# Designing a minibinder against a DUF1033 family protein

The surface to be covered on this DUF1033 family protein from Rossellomorea is a patchwork of loops, strands and helices, mixing charged side chains with aromatic ones. The binder is a helical protein of 71 residues. Nothing here is measured: the structures are computed, and the effect of each change is inferred from those models.

Target sequence: MEKRWRVVSTKSDAEPWWFFDGWEKDIMEEWTFKDKHDAIEKYIKDIQSFQEKFPHKKMKKYHSIAFWDKREVAFCEACDDDLQVYHGLILFEDDKPMVIIDDSETAYKIDESMKTNR

Starting binder: QNQQNEQEKKELKREIKQKKKIAKFLLEEIRRIRERNPGGSAEAAEEIAPLIGDFFEVLAEIAELIEALAQ

The two are predicted to dock like this:
Amino acid sequence: MEKRWRVVSTKSDAEPWWFFDGWEKDIMEEWTFKDKHDAIEKYIKDIQSFQEKFPHKKMKKYHSIAFWDKREVAFCEACDDDLQVYHGLILFEDDKPMVIIDDSETAYKIDESMKTNR
Amino acid sequence: QNQQNEQEKKELKREIKQKKKIAKFLLEEIRRIRERNPGGSAEAAEEIAPLIGDFFEVLAEIAELIEALAQ
Repeated sequence: MEKRWRVVSTKSDAEPWWFFDGWEKDIMEEWTFKDKHDAIEKYIKDIQSFQEKFPHKKMKKYHSIAFWDKREVAFCEACDDDLQVYHGLILFEDDKPMVIIDDSETAYKIDESMKTNR
Repeated sequence: QNQQNEQEKKELKREIKQKKKIAKFLLEEIRRIRERNPGGSAEAAEEIAPLIGDFFEVLAEIAELIEALAQ
């Protein structure tokens, strides 16, 4: 089997990095690459694009980022209240989030992309 | 001005509630791992450790939000 990389966006009532059962139903877009560097490039472009739309962000382990606007909420009937909507970006290597912590070049590129002014 | 402060407090309360749900999900996942591994195992401990870390991280976020709400 050939290795593949994916960039996935989500829209959910939780940050993308929890992977609770059924999280896949929240996928909005998915891009598949045969080249690791093409996937990283796409991921970084999406980070920059999302930062233009959403004033708040938080990253976990480089492979997952949550973006949100406090004004964007969704009514939850089971909760009888509004929930914060999160827009997620995830970088996968095969079926698992990419391990980036020891890849200093990739981590640096991602860190730089997160420094955009709001 | 009172409307602005009221809106900010409503947003903080919503965020706290949502984070409490996440904390509950983490505790339930830890419980499930322990139930399917009675007596404990190295593999179970490896699965549980990052969930405990995540749980304390969410608790710290809740504490910060509660402090902000009290202002």

The starting design has no reliable modelled position on the target. Every candidate alters the binder and is compared with the parent, the best design so far.

## Arginine 14 to serine

Q: Is the arginine 14 to serine candidate a poorer binder than the parent?

A: No, it is predicted to be equivalent. With or without this long, positive side chain in its first helix, the binder finds no definite position. The parent stays.

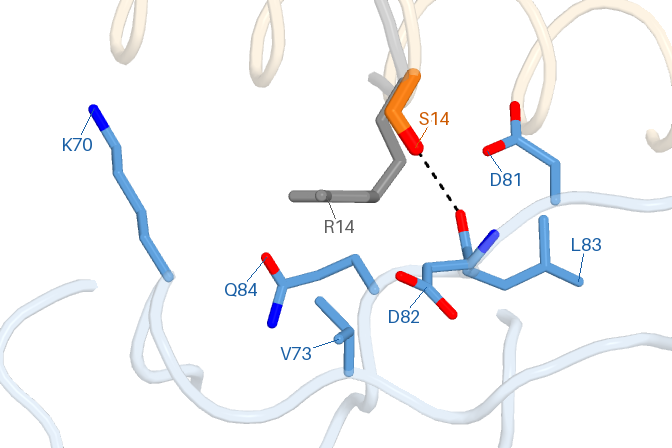
Arginine 14 to serine near target Val73 and Leu83, with the old side chain gray, the new orange and target residues blue. Dashes in these pictures mark polar contacts in a single prediction; the discussion ignores those that don't recur across predictions.

## Glutamine 18 to asparagine, leucine 26 to phenylalanine

Q: Would glutamine 18 to asparagine with leucine 26 to phenylalanine hurt binding?

A: No, they should help greatly, and this becomes the parent. The first helix now docks. Asn18 hydrogen-bonds to the backbone of target Asp13 and Gln84 and rests against Leu83, while Phe26 meets target Trp18 and Phe20. A short amide suits exposed backbone and a ring suits aromatic neighbours, but neither change can be credited alone.

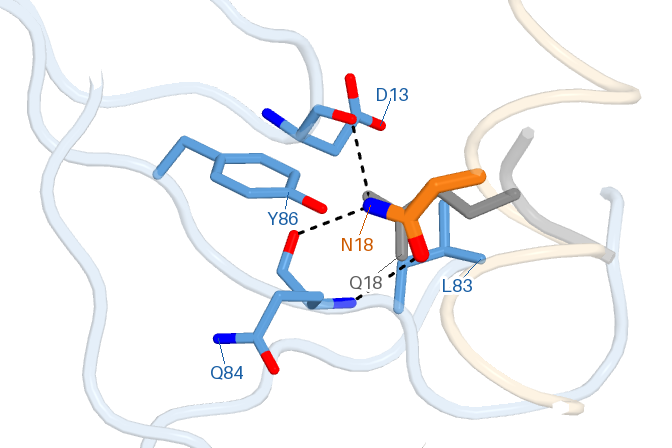
Glutamine 18 to asparagine near target Asp13, Leu83 and Gln84.

## Arginine 14 to glutamine, asparagine 18 to lysine

Q: Could arginine 14 to glutamine with asparagine 18 to lysine cost some grip?

A: Yes, the predicted grip loosens sharply and docking becomes uncertain. The parent's Arg14 lies along target Val73, Asp82, Leu83 and Gln84, and lysine cannot copy Asn18's amide bonding. Either loss could be responsible.

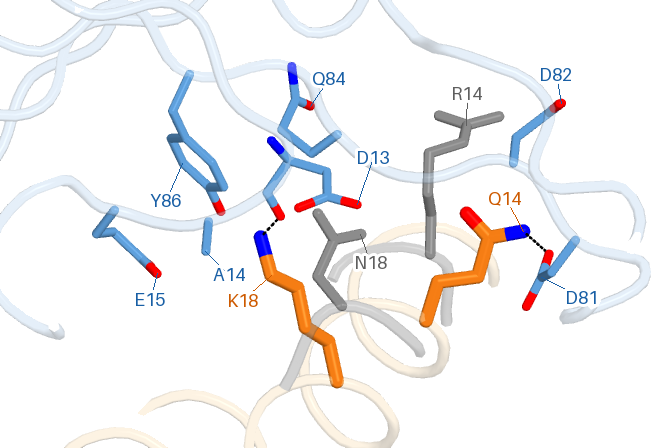
Arginine 14 to glutamine and asparagine 18 to lysine near target Asp13 and Gln84.

## Glutamate 61 to glutamine

Q: Does glutamate 61 to glutamine make a poorer binder?

A: Yes, far poorer in the prediction, with no settled placement. Glu61, in the second helix, touches target Trp18 and sits near the like-charged Glu15. Removing its charge might seem helpful, so these contacts do not explain the loss.

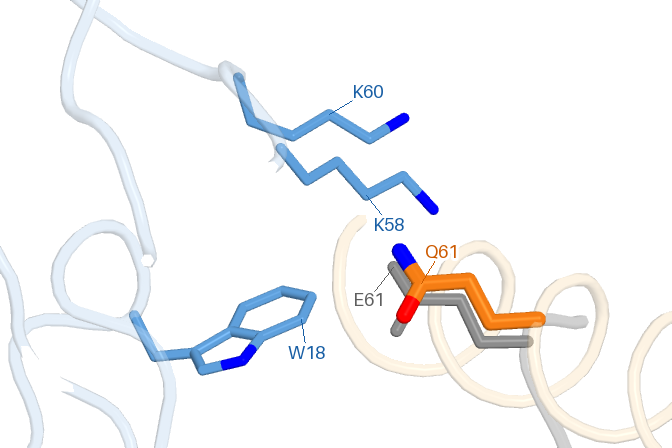
Glutamate 61 to glutamine near target Trp18, Lys58 and Lys60.

## Lysine 19 to methionine, glutamate 57 to methionine

Q: Would lysine 19 to methionine with glutamate 57 to methionine hurt binding?

A: Yes, they are predicted to hurt badly, leaving the binder unplaced. Lys19 forms a salt bridge with target Glu15, and Glu57 with target Lys60 while leaning on Trp18. Uncharged methionine can replace neither bridge.

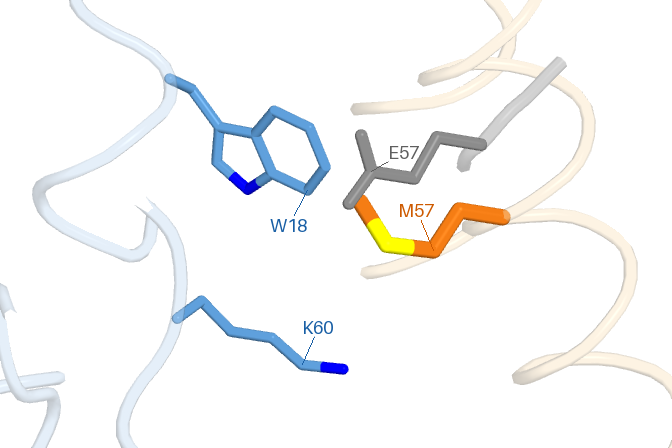
Glutamate 57 to methionine near target Trp18 and Lys60.

## Asparagine 18 to histidine

Q: Could asparagine 18 to histidine weaken the grip?

A: Yes, the modelled grip loosens greatly and the docking is lost. Histidine can form hydrogen bonds, but its ring probably cannot match asparagine's fit against the backbone of target Asp13 and Gln84.

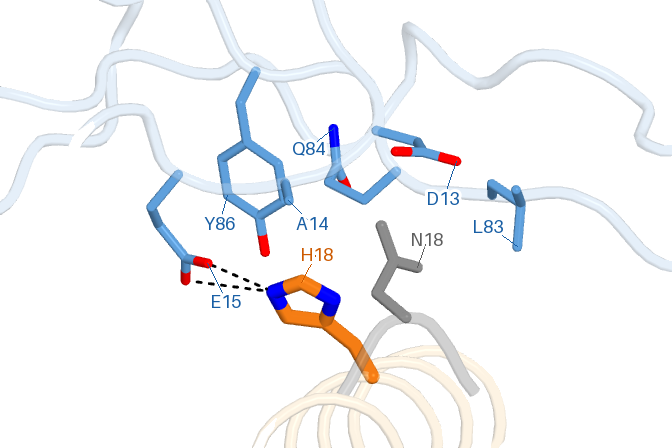
Asparagine 18 to histidine near target Asp13 and Gln84.

## Glutamate 11 to proline, glutamate 15 to glutamine

Q: Do glutamate 11 to proline and glutamate 15 to glutamine make a poorer binder?

A: No, a comparable one by prediction. Pro11 still touches target Lys70 but gives up the salt bridge. Gln15 hydrogen-bonds to target Tyr86, which the glutamate only grazes, and contacts Gln84. Loss and gain may cancel, and the parent stays.

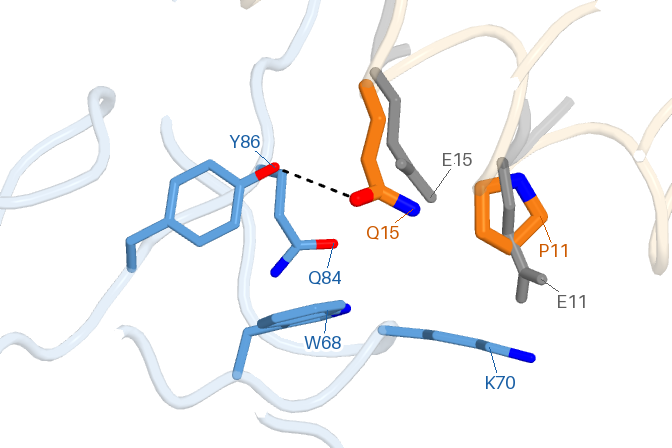
Glutamate 11 to proline and glutamate 15 to glutamine near target Lys70 and Tyr86.

## Asparagine 18 to phenylalanine, lysine 21 to phenylalanine

Q: Would asparagine 18 to phenylalanine with lysine 21 to phenylalanine hurt binding?

A: Yes, severe harm is predicted, and no clear docking remains. The parent's Lys21 pairs with target Asp13 and touches Cys76. Nonpolar rings can supply neither that salt bridge nor Asn18's hydrogen bonds.

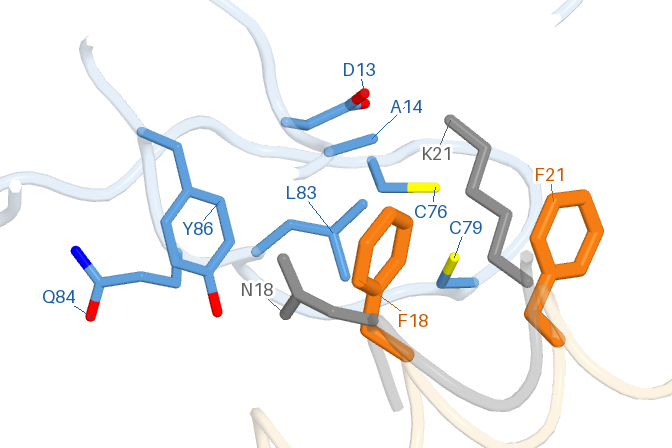
Asparagine 18 and lysine 21, each to phenylalanine, near target Asp13 and Cys76.

## Phenylalanine 26 to tyrosine

Q: Could phenylalanine 26 to tyrosine cost some grip?

A: Yes, a great deal in the prediction. Yet Tyr26 still rests on target Trp18 and Phe20, and adds a hydrogen bond to the backbone of that tryptophan. The contacts do not account for the drop; perhaps the hydroxyl is costly to bury.

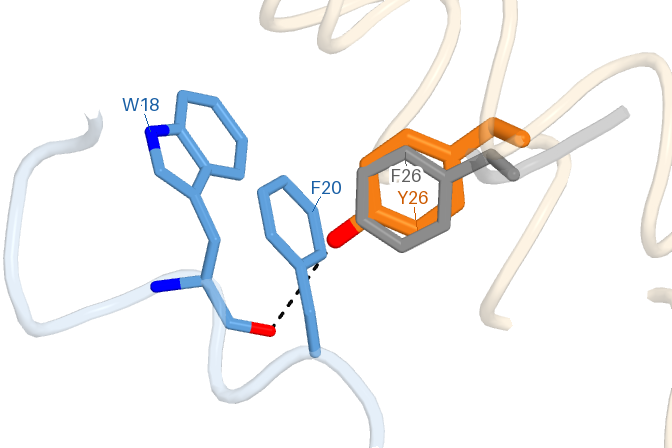
Phenylalanine 26 to tyrosine near target Trp18 and Phe20.

## Lysine 17 to arginine, phenylalanine 25 to leucine

Q: Do lysine 17 to arginine and phenylalanine 25 to leucine make a poorer binder?

A: No, a better one is predicted, and both changes carry forward. Arg17 keeps the salt bridge to target Asp81, and its broader tip also reaches Leu83 and hydrogen-bonds to the Asp82 backbone. Leu25 preserves the contact with target Phe20, and binder Arg14 gains a hydrogen bond to the target's Lys70 backbone. The new contacts may explain the gain, though neither change is tested alone.

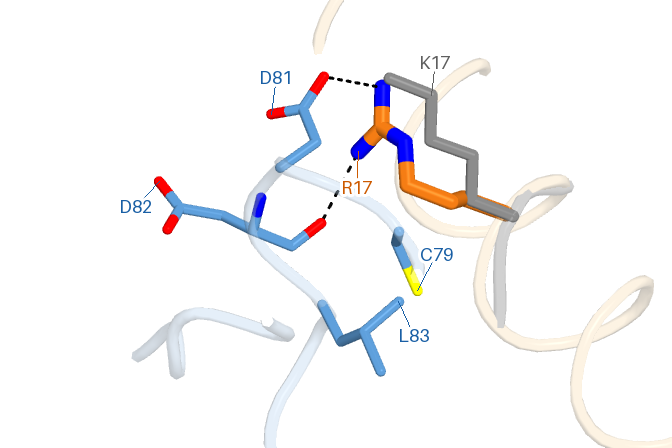
Lysine 17 to arginine near target Asp81, Asp82 and Leu83.

## Isoleucine 22 to aspartate

Q: Would isoleucine 22 to aspartate hurt binding?

A: No, it should actually help, and this becomes the parent. Locally it looks unpromising: Asp22 keeps contact with target Phe20, loses Ala14 and Trp18, and brings a like charge near Glu15. Elsewhere, binder Lys21 gains a hydrogen bond to the target's Asp13 backbone, and binder Glu61 a salt bridge to target Lys58. The smaller side chain may let the helices settle more favorably.

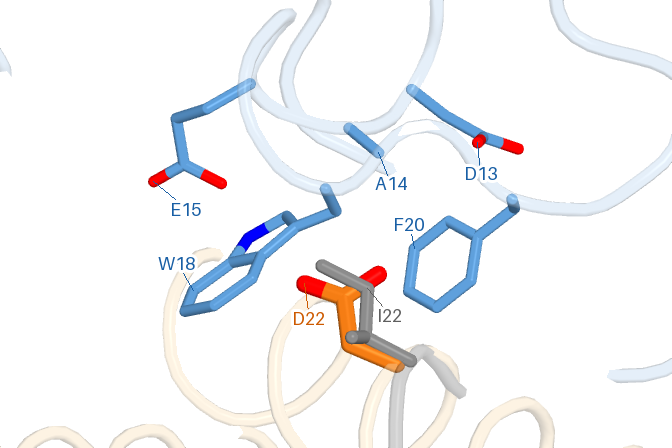
Isoleucine 22 to aspartate near target Glu15, Trp18 and Phe20.

## Asparagine 18 to serine, phenylalanine 26 to glycine

Q: Could asparagine 18 to serine with phenylalanine 26 to glycine weaken the grip?

A: Yes, the computed grip loosens drastically, with no dependable placement. Serine is probably too short to link target Asp13 and Gln84, while glycine offers target Trp18 and Phe20 no side chain and tends to destabilize helices.

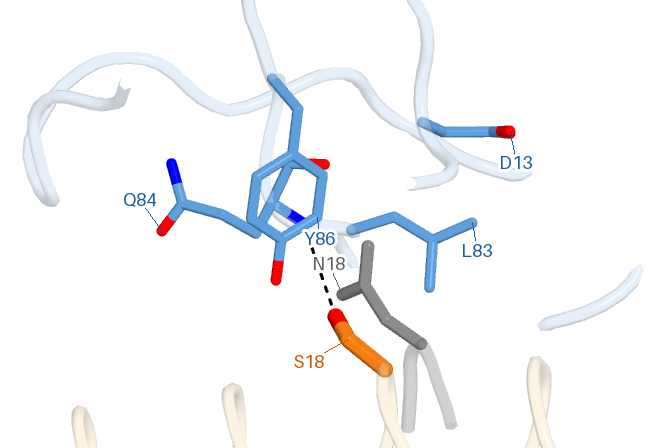
Asparagine 18 to serine near target Asp13 and Gln84.

## Asparagine 18 to tryptophan

Q: Does asparagine 18 to tryptophan make a poorer binder?

A: Yes, far poorer by prediction, and its position is unresolved. The bulky double ring probably cannot fit where the small amide meets target Asp13, Leu83 and Gln84.

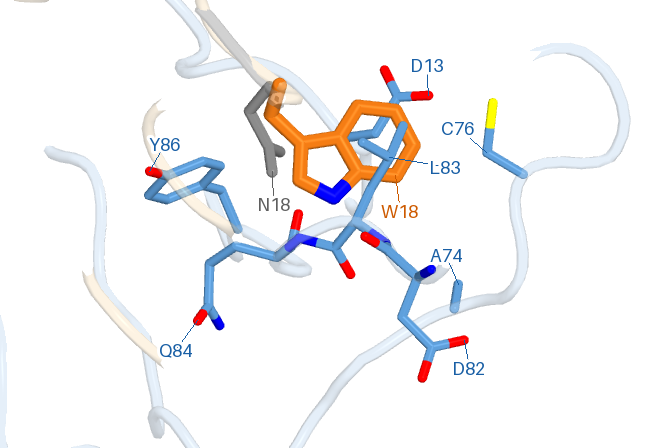
Asparagine 18 to tryptophan, laid onto the parent's pose near target Asp13 and Gln84.

## Aspartate 22 to asparagine, arginine 32 to glutamine

Q: Would aspartate 22 to asparagine with arginine 32 to glutamine hurt binding?

A: No, likely no real effect, so the parent stays. Asn22 keeps touching target Phe20 without the like charge near Glu15, and Gln32, like the arginine, only brushes target Asp21. Binder Glu29 reaches target Phe20 and Asp21, while binder Lys21 loses its backbone hydrogen bond. A charge at position 22 appears dispensable.

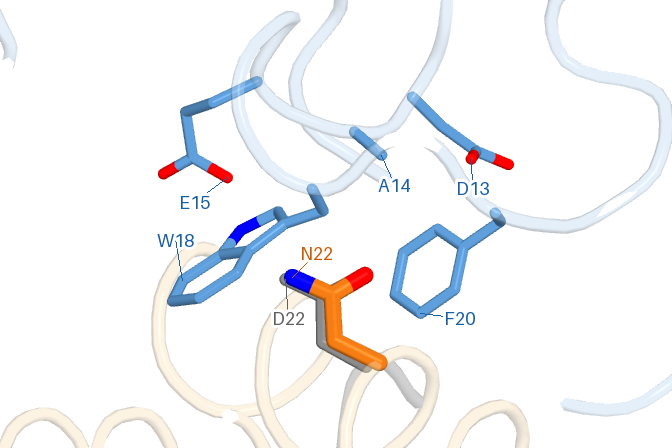
Aspartate 22 to asparagine near target Glu15 and Phe20.

## Glutamate 57 to glutamine

Q: Could glutamate 57 to glutamine cost some grip?

A: Yes, the predicted grip weakens greatly and the binder no longer docks reliably. Glutamine has nearly the same shape but no charge, which suggests that the salt bridge to target Lys60 matters beyond the contact with Trp18.

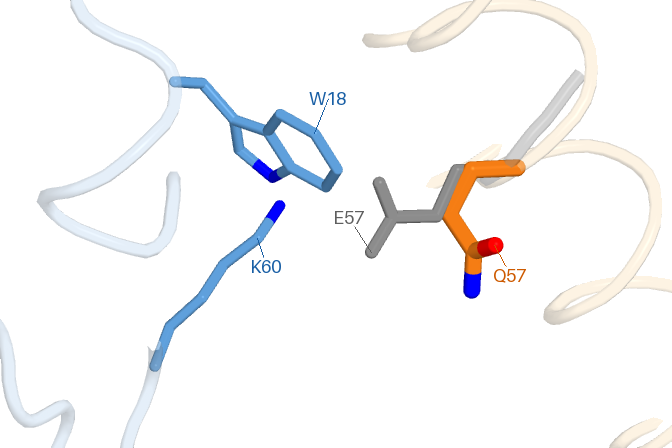
Glutamate 57 to glutamine, laid onto the parent's pose near target Trp18 and Lys60.

## Phenylalanine 26 to tyrosine, glutamate 57 to serine

Q: Do phenylalanine 26 to tyrosine and glutamate 57 to serine make a poorer binder?

A: Yes, a much poorer one is predicted, without a definite placement. Both positions border target Trp18. Tyrosine has already fared badly alone, and serine cannot form the salt bridge to target Lys60.

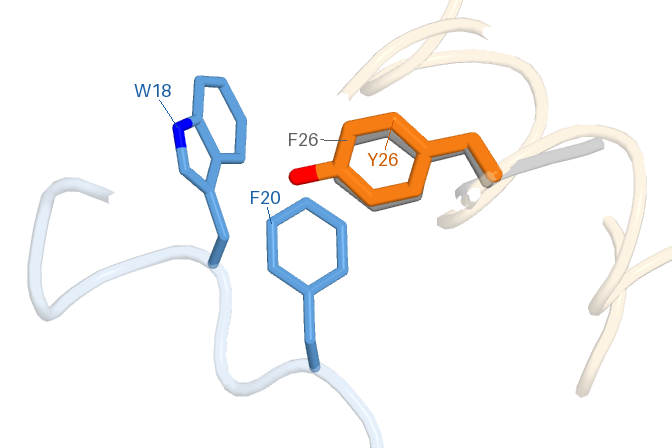
Phenylalanine 26 to tyrosine, laid onto the parent's pose near target Trp18 and Phe20.

## Lysine 19 to arginine, aspartate 22 to glutamate

Q: Would lysine 19 to arginine with aspartate 22 to glutamate hurt binding?

A: Yes, they are expected to hurt badly, and docking becomes doubtful. Both charges are kept, but both side chains grow. That could disturb position 19's salt bridge to target Glu15, or push position 22's negative charge closer to it.

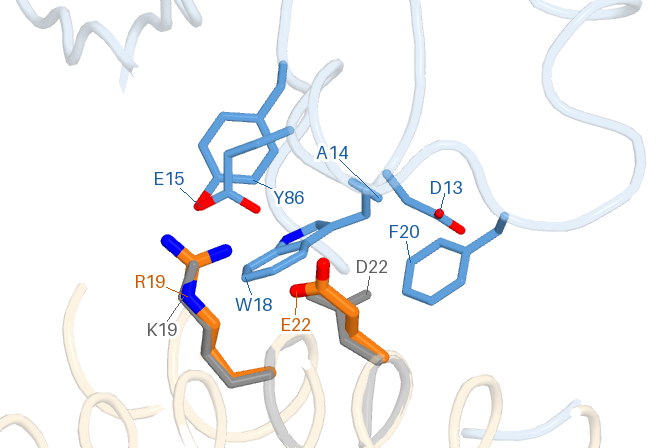
Lysine 19 to arginine and aspartate 22 to glutamate, laid onto the parent's pose near target Glu15.

## Lysine 21 to arginine

Q: Could lysine 21 to arginine weaken the grip?

A: No, the modelled grip stays about as before. Arg21 nestles less closely against target Asp13 but keeps the salt bridge and backbone hydrogen bond, so either positive side chain seems to serve. The parent stays.

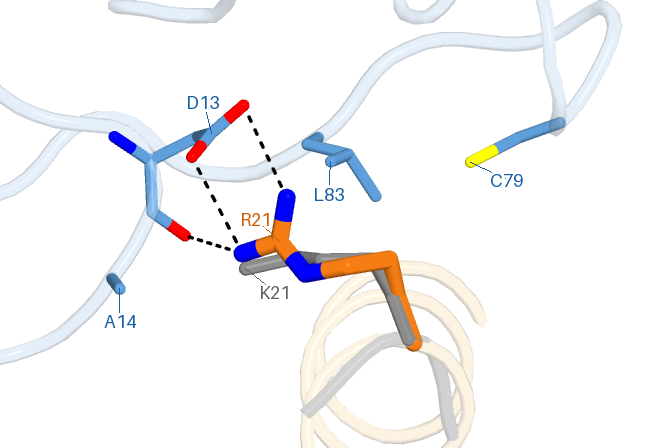
Lysine 21 to arginine near target Asp13.

## Leucine 25 to valine, arginine 32 to lysine

Q: Do leucine 25 to valine and arginine 32 to lysine make a poorer binder?

A: No, an equivalent one is predicted, and the parent stays. Val25 still meets target Phe20, while Lys32 drops a faint contact with target Asp21. Binder Glu29 again reaches both residues, gaining a backbone hydrogen bond but approaching a like charge.

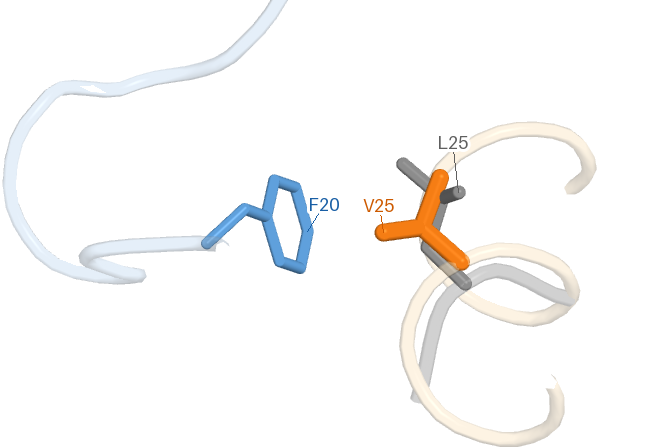
Leucine 25 to valine near target Phe20.

## The final design

The best design is the isoleucine 22 to aspartate candidate, which also carries Arg17, Asn18, Leu25 and Phe26. It is predicted to bind far better than the start, with a confidently modelled interface.

Final binder: QNQQNEQEKKELKREIRNKKKDAKLFLEEIRRIRERNPGGSAEAAEEIAPLIGDFFEVLAEIAELIEALAQ

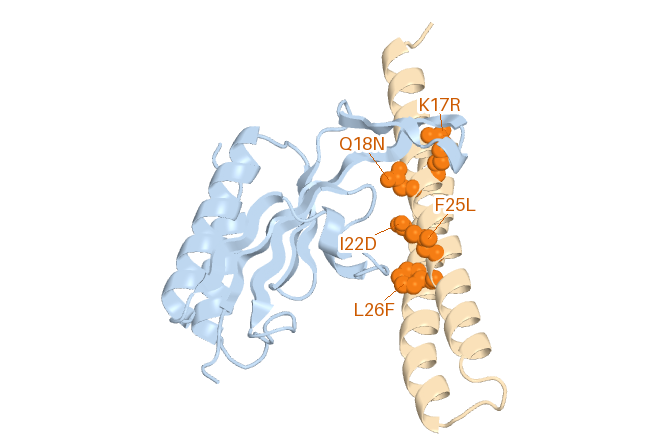
The final complex, with the target pale blue, the binder pale orange and side chains that differ from the start as orange spheres.

## What this target wants from a binder

The predictions favor a first helix anchored by Asn18, whose small amide bonds to the backbone of target Asp13 and Gln84. Around it, positive side chains meet an acidic surface: binder Arg14 lies along target Asp82 and its neighbours, Arg17 pairs with target Asp81, Lys19 with target Glu15, and lysine or arginine at 21 with target Asp13.

Target Trp18 and Phe20 are best served by phenylalanine at binder position 26, with a nonpolar side chain such as leucine or valine at 25 and a short aspartate or asparagine at 22. On the second helix, the models favor glutamates at 57 and 61, facing target Lys60 and Lys58. Binder positions 11, 15 and 32 appear more forgiving.

The predictions argue against replacing Asn18, adding a hydroxyl to Phe26, neutralizing Glu57 or Glu61, and enlarging the side chains at 19 and 22 together.